Mutating an antibody Fv against bovine NFATC1

The target is bovine nuclear factor of activated T-cells, cytoplasmic 1 (NFATC1): PSLPALDWQLPSHSGPYELRIEVQPKSHHRAHYETEGSRGAVKASAGGHPSVQLHGYVESEPLTLQLFIGTADDRLLRPHAFYQVHRITGKTVSTASHEAVVCSTKVLEIPLLPENNMRATIDCAGILKLRNSDIELRKGETDIGRKNTRVRLVFRVHIPQPNGRTLSLQVASNPIECSQRSA

The starting antibody is: VH: QVQLQESGPGLVKPSETLSLTCTVSGGSISSYYVHWVRQAPGKGLEWLGVIYWSGDTDYNTPFTSRLTISVDTSKNQFSLKLSSVTAADTAVYYCARGGYRSDWSGYFDYWGQGTLVTVSS VL: EIVLTQSPDFQSVTPKEKVTITCRASQSIGSNIHWYQQKPDQSPKLLIKYASRSFSGIPSRFSGSGSGTDFTLTINSLEAEDAATYYCHQSYSLPYTFGQGTKLEIK

Binder residues carry H: or L: for the heavy or light chain, and target residues have no prefix. Numbering is sequential along each chain, not by an antibody scheme. Every structure, gain, loss and neutral effect here is a computational estimate, not a measurement.

The site spans strands and loops. The heavy chain meets T64, R87, H98, E99 and E109 to P111 on the strands, plus loop residue K91. The light chain meets S94, E115 and N116 in the loops. Each round mutates the best design so far, called the template, and is compared with it.

Round 1 makes L:Y96W in CDR-L3, where the tyrosine has no steady contact with the target. The mutation leaves the antibody a slightly stronger predicted binder and enters the template. The tryptophan makes no steady contact either, but H:Y33 gains a hydrogen bond to H98, so the larger ring may act indirectly by adjusting neighbouring loops.

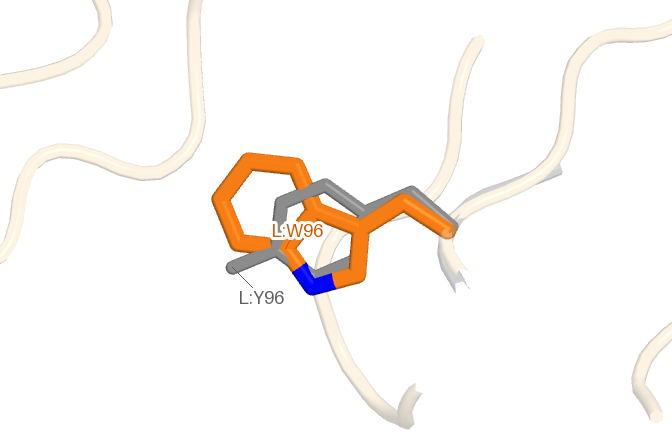
L:Y96W is shown with the old side chain gray and the new one orange, while target residues, blue in other close-ups, are too distant to draw. These views use one predicted model apiece and draw its polar contacts as dashes; the description keeps to bonds found in a majority of the models.

Round 2 combines H:T61E, L:G30R and L:R53K. Framework residue H:T61 rests against K91, L:G30 grazes E115, and L:R53 forms a salt bridge with E115. The predicted call is greatly reduced binding, and the template stays. The antibody can no longer be placed reliably on the target. Both added charges look complementary to their neighbours, so the original contacts do not explain the loss.

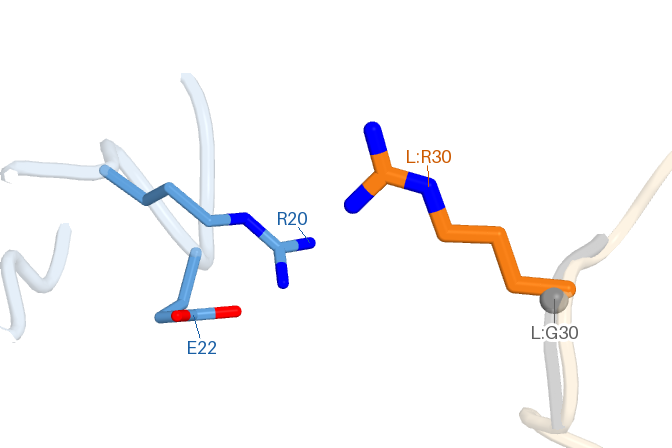
L:G30R is shown with target R20 and E22, the old binder laid onto the new pose.

Round 3 tries H:G27F and H:I29L, at CDR-H1 positions without steady target contact, together with L:R53K at the CDR-L2 salt bridge to E115. Predicted affinity stands about level with that of the template, which is kept. The new heavy-chain residues stay out of the interface, and L:K53 preserves the bridge, suggesting that either positive side chain can serve.

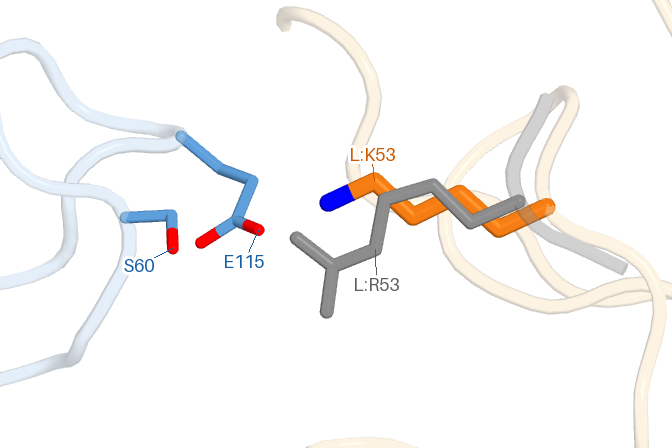
L:R53K is shown with target S60 and E115.

Round 4 makes H:W104Q, L:N32T and L:R53K. In CDR-H3, H:W104 hydrogen-bonds to T64 and lies against H98, E109, I110 and P111. L:N32 hydrogen-bonds to N116, and L:R53 pairs with E115. The computed verdict is strongly destabilizing for binding, and the set is dropped. No dependable binding geometry emerges. Glutamine can hydrogen-bond but lacks the broad indole surface, a plausible cause that this combination does not isolate.

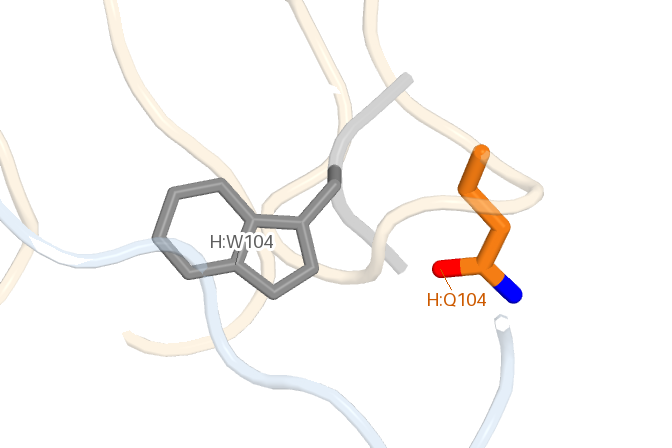
H:W104Q is shown with the old binder laid onto the new pose and no target residue near enough to draw.

Round 5 brings H:Y33H, H:D56Q, H:D58Y and H:W104Y. H:Y33 hydrogen-bonds to H98, and H:W104 covers the strand surface around it. In CDR-H2, H:D56 touches R87 and H98 and bonds to the backbone of the like-charged E99, while H:D58 forms a salt bridge with R87. These mutations leave a far weaker predicted binder, and none is kept. Its placement is uncertain. Removing both acids beside R87 while shrinking two rings may take away too many supports at once.

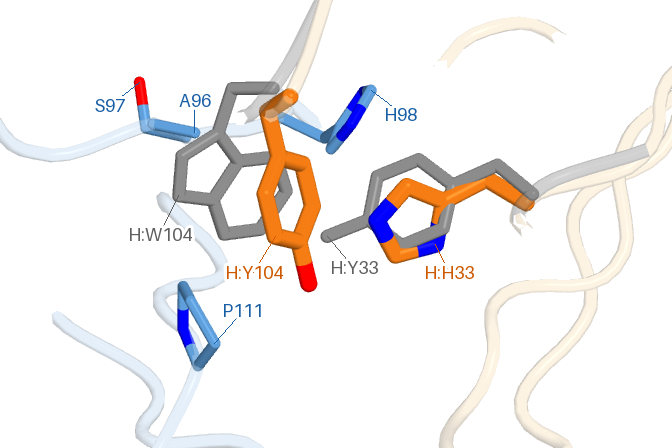
H:W104Y and H:Y33H are shown with target A96, S97, H98 and P111, the old binder laid onto the new pose.

Round 6 combines H:W53Y, H:S102Y, H:S105R and L:R53K. H:W53 lies against H98 and hydrogen-bonds to it, H:S102 grazes T64, H:S105 has no steady contact, and L:R53 pairs with E115. The predicted call is enhanced binding, and all four join the template. H:Y53 keeps a ring against H98 and adds a hydrogen bond to E109, whose carboxylate suits a hydroxyl donor. H:Y102 skims P62, T64 and E109, H:R105 has no steady partner, and L:K53 keeps the bridge. The E109 bond may help, but the credit belongs to the set.

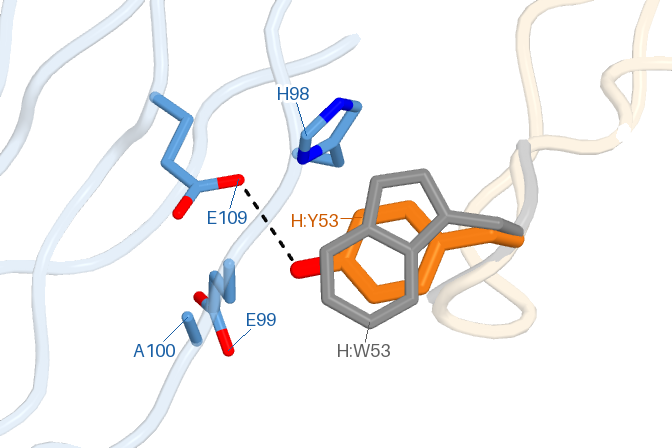
H:W53Y is shown with target H98, E99, A100 and E109.

Round 7 tries H:Y102S, H:G106A and L:S91Y. H:Y102 has only those light contacts, and the other two have no steady ones. Modelled affinity stands roughly level with the template's, so nothing is carried forward. H:S102 grazes P62 and T64. L:Y91 settles against L113 and E115 and hydrogen-bonds to the latter, but L:Y50 and L:K53 lose their hold on E115. The gains and losses may cancel.

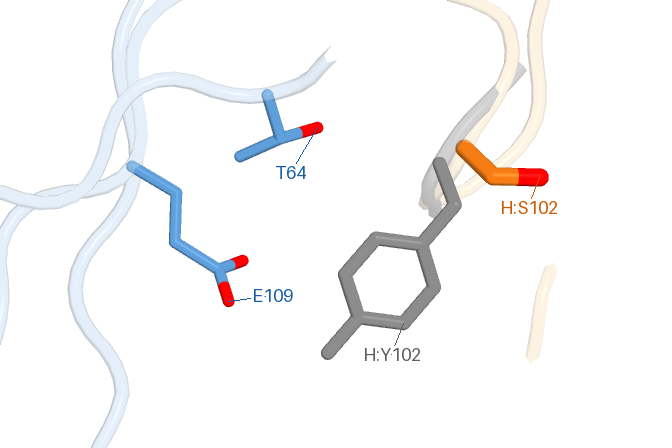
H:Y102S is shown with target T64 and E109.

Round 8 pairs L:K53R, at the E115 salt bridge, with L:S91Y, at a serine lacking steady contact. The computed verdict is slightly destabilizing for binding, and the template stays. L:R53 only brushes S60 and E115, and L:Y91 hardly reaches L113. The bridge seems to be lost without a tyrosine hydrogen bond to replace it.

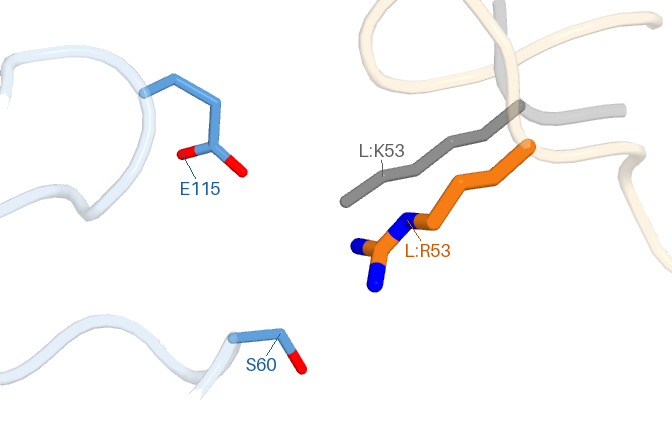
L:K53R is shown with target S60 and E115.

Round 9 makes H:Y33F alone, removing the hydroxyl from a CDR-H1 tyrosine that touches H98 and hydrogen-bonds to it. This leaves an about equally good predicted binder, and the template keeps tyrosine. Phenylalanine still lies against H98, and some contacts shift elsewhere. The hydrogen bond appears dispensable while the ring remains.

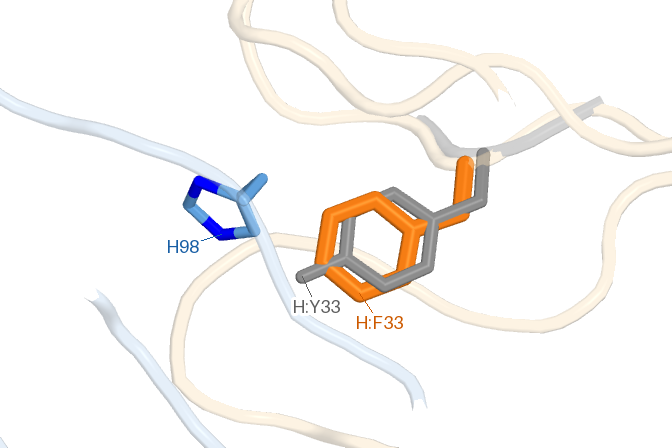
H:Y33F is shown with target H98.

Round 10 combines H:V34W in CDR-H1 with L:S91Y in CDR-L3. Neither old residue contacts the target steadily. The predicted call is slightly enhanced binding, and both are adopted. L:Y91 meets L113 and bonds to E115, which again parts from L:Y50 and L:K53. H:W34 has no steady target contact, yet H:Y102 now touches H98 and bonds to E109, while H:R101 loses a salt bridge to E109. The tryptophan may reshape nearby loops, though its effect is not isolated.

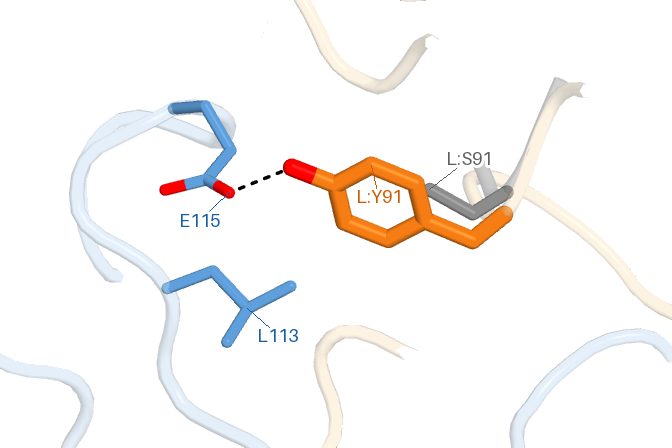
L:S91Y is shown with target L113 and E115.

Round 11 makes H:Y102S, H:G106A and L:Y50A. H:Y102 lies against T64, H98 and E109 and bonds to E109, H:G106 has no steady contact, and L:Y50 grazes E115. Predicted affinity probably stands below that of the template, which is retained. H:S102 merely brushes P62 and T64, while the alanines change little in their contacts. Losing the ring and its reach to E109 is the likeliest cost.

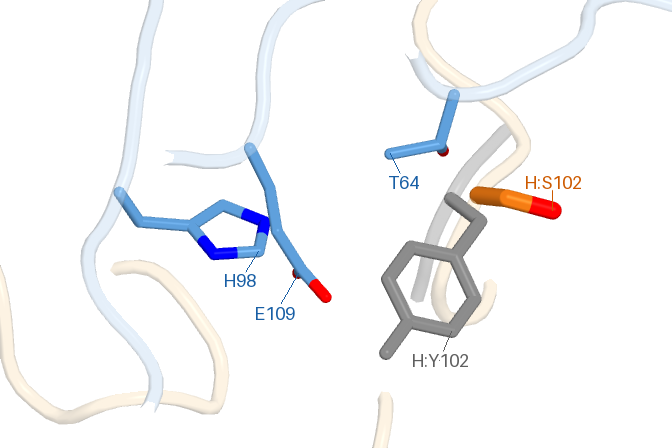
H:Y102S is shown with target T64, H98 and E109.

Round 12 joins the reversions H:W34V and L:Y91S with L:G30Y. H:W34 has no steady contact, L:Y91 holds L113 and E115, and L:G30 grazes E115. The computed verdict is about neutral for binding, and the template is unchanged. The L:Y91 contacts vanish, H:Y102 loses packing, and L:Y30 only skims E115. However, H:R101 regains E109 and L:Y50 returns to E115, suggesting that these glutamates can be engaged in alternative ways of similar worth.

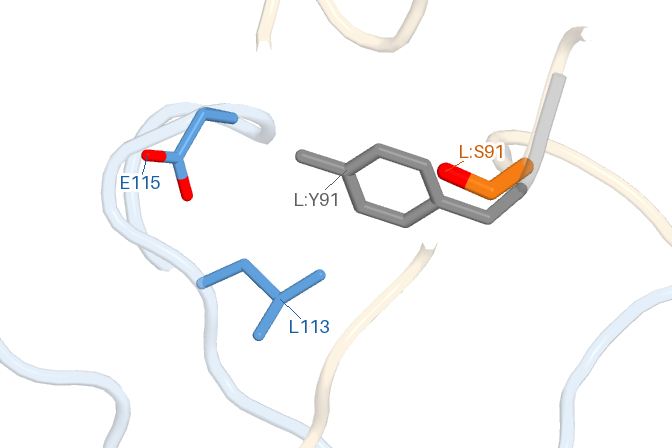
L:Y91S is shown with target L113 and E115.

Round 13 mutates two CDR-H3 neighbours with H:R101K and H:Y102S. The arginine has no steady contact, while the tyrosine spans T64, H98 and E109. The pair leaves a predicted binder about as good as the template and is not adopted. H:K101 grazes H98, and H:S102 now hydrogen-bonds to T64, which may offset the missing ring.

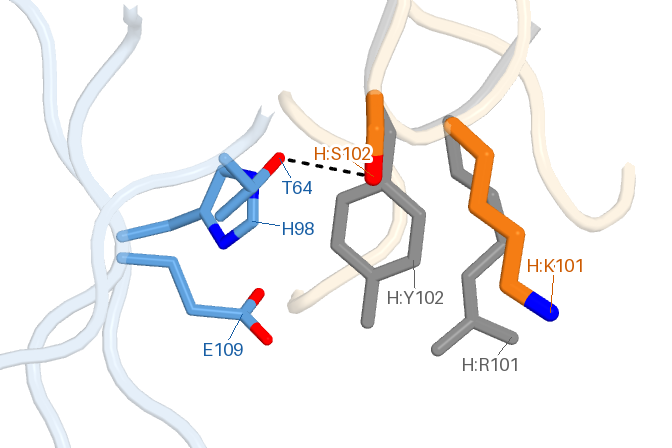
H:Y102S and H:R101K are shown with target T64, H98 and E109.

Round 14 tests H:Y102S alone, on the same tyrosine with its packing and its bond to E109. The predicted call is probably reduced binding, so tyrosine stays. This serine only brushes P62 and T64, without the T64 bond seen beside H:K101, and H:Y53 loses its contacts with H98 and E109. In this setting, H:Y102 may both engage the target and support H:Y53.

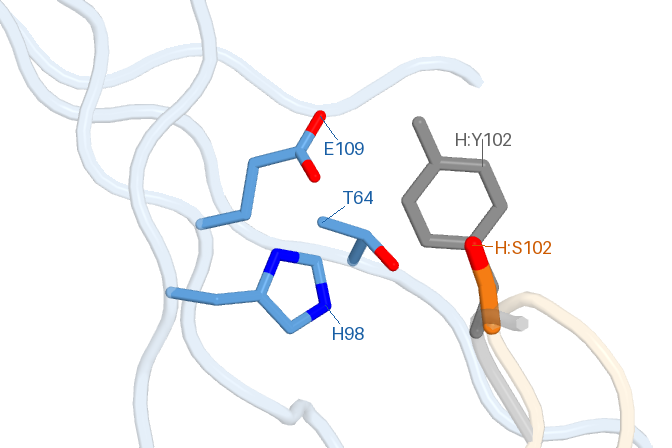
H:Y102S is shown with target T64, H98 and E109.

Round 15 makes L:N32S in CDR-L1, where the asparagine touches E115 and hydrogen-bonds to N116. Predicted affinity stands slightly above the template's, and the mutation is carried forward. Serine keeps the N116 bond and gives up the packing against E115. A smaller polar group may fit more easily here, but no new contact explains the gain.

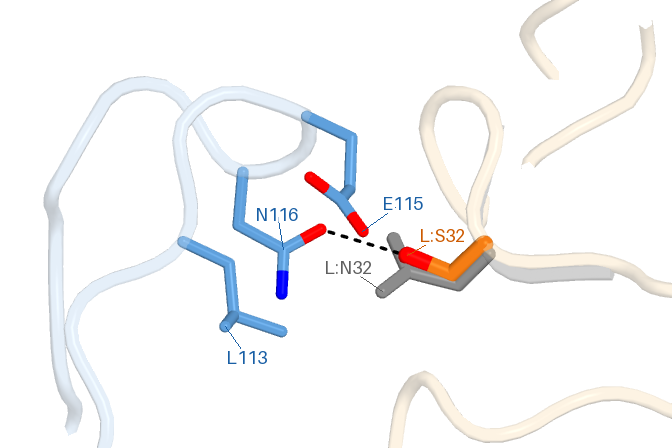
L:N32S is shown with target L113, E115 and N116.

Round 16 combines H:D56E, H:D103Y and L:L94S. H:D56 meets R87, H98 and the E99 backbone, and H:D103 grazes P62 and L113. L:L94 rests on S94 and A96, with a backbone-to-backbone hydrogen bond to S94. The computed verdict is strongly destabilizing for binding, and the template stays. The antibody takes a different pose, with H:E56 bonded to H98, H:Y103 against E61, L63 and P160, and L:S94 without steady contact. Lost leucine packing, a longer acid or the new ring could each contribute to the shift.

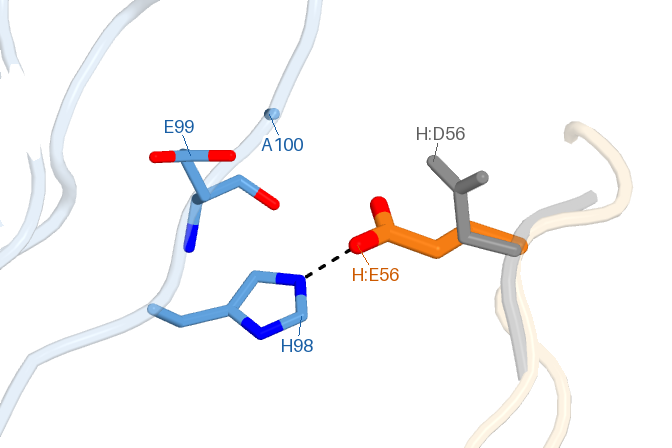
H:D56E is shown with target H98, E99 and A100, the old binder laid onto the new pose.

The best design is the template from round 15, predicted to bind far better than the start through a confidently modelled interface. It carries H:V34W, H:W53Y, H:S102Y, H:S105R, L:N32S, L:R53K, L:S91Y and L:Y96W.

Its sequence is: VH: QVQLQESGPGLVKPSETLSLTCTVSGGSISSYYWHWVRQAPGKGLEWLGVIYYSGDTDYNTPFTSRLTISVDTSKNQFSLKLSSVTAADTAVYYCARGGYRYDWRGYFDYWGQGTLVTVSS VL: EIVLTQSPDFQSVTPKEKVTITCRASQSIGSSIHWYQQKPDQSPKLLIKYASKSFSGIPSRFSGSGSGTDFTLTINSLEAEDAATYYCHQYYSLPWTFGQGTKLEIK

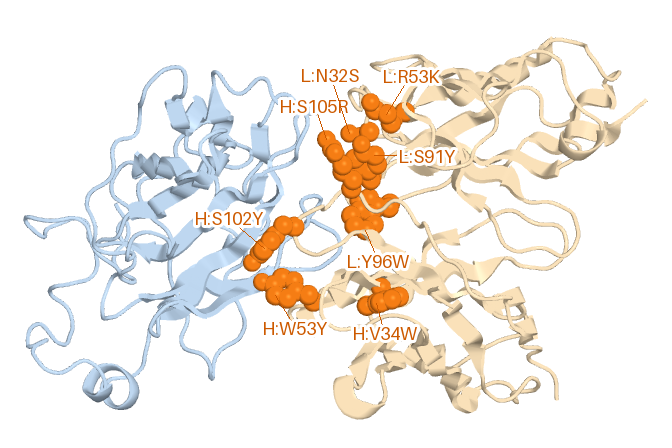
The whole final complex is shown with the target pale blue, the binder pale orange and the side chains that differ from the start as orange spheres.

On the target's strands, the predictions favor aromatic side chains around H98, supplied by H:Y33, H:Y52, H:Y53, H:Y102 and H:W104. Tyrosine suits H:53 and H:102, where it also bonds to E109, whereas phenylalanine serves about as well at H:33. H:W104 bonds to T64 and covers A96 to H98 and E109 to P111. Beside this cluster, the short acids H:D56 and H:D58 complement R87.

On the loops, the predictions favor a small hydrogen-bonding residue at L:32 for N116, and they retain the hydrophobic L:L94 against S94 and A96. E115 accepts several arrangements of donors and positive charges. In the best design it bonds to L:Y91 and forms a salt bridge with H:R105, which also reaches P62 and the S60 backbone. Positions without direct contact can help too, as tryptophan at L:96 suggests.

The predictions argue against combinations that replace H:W104, disturb the acids at R87 or L:L94, or add charges at H:61 and L:30. Each large predicted loss involves several mutations, so these cautions apply to the sets, and the cost of each member remains unknown.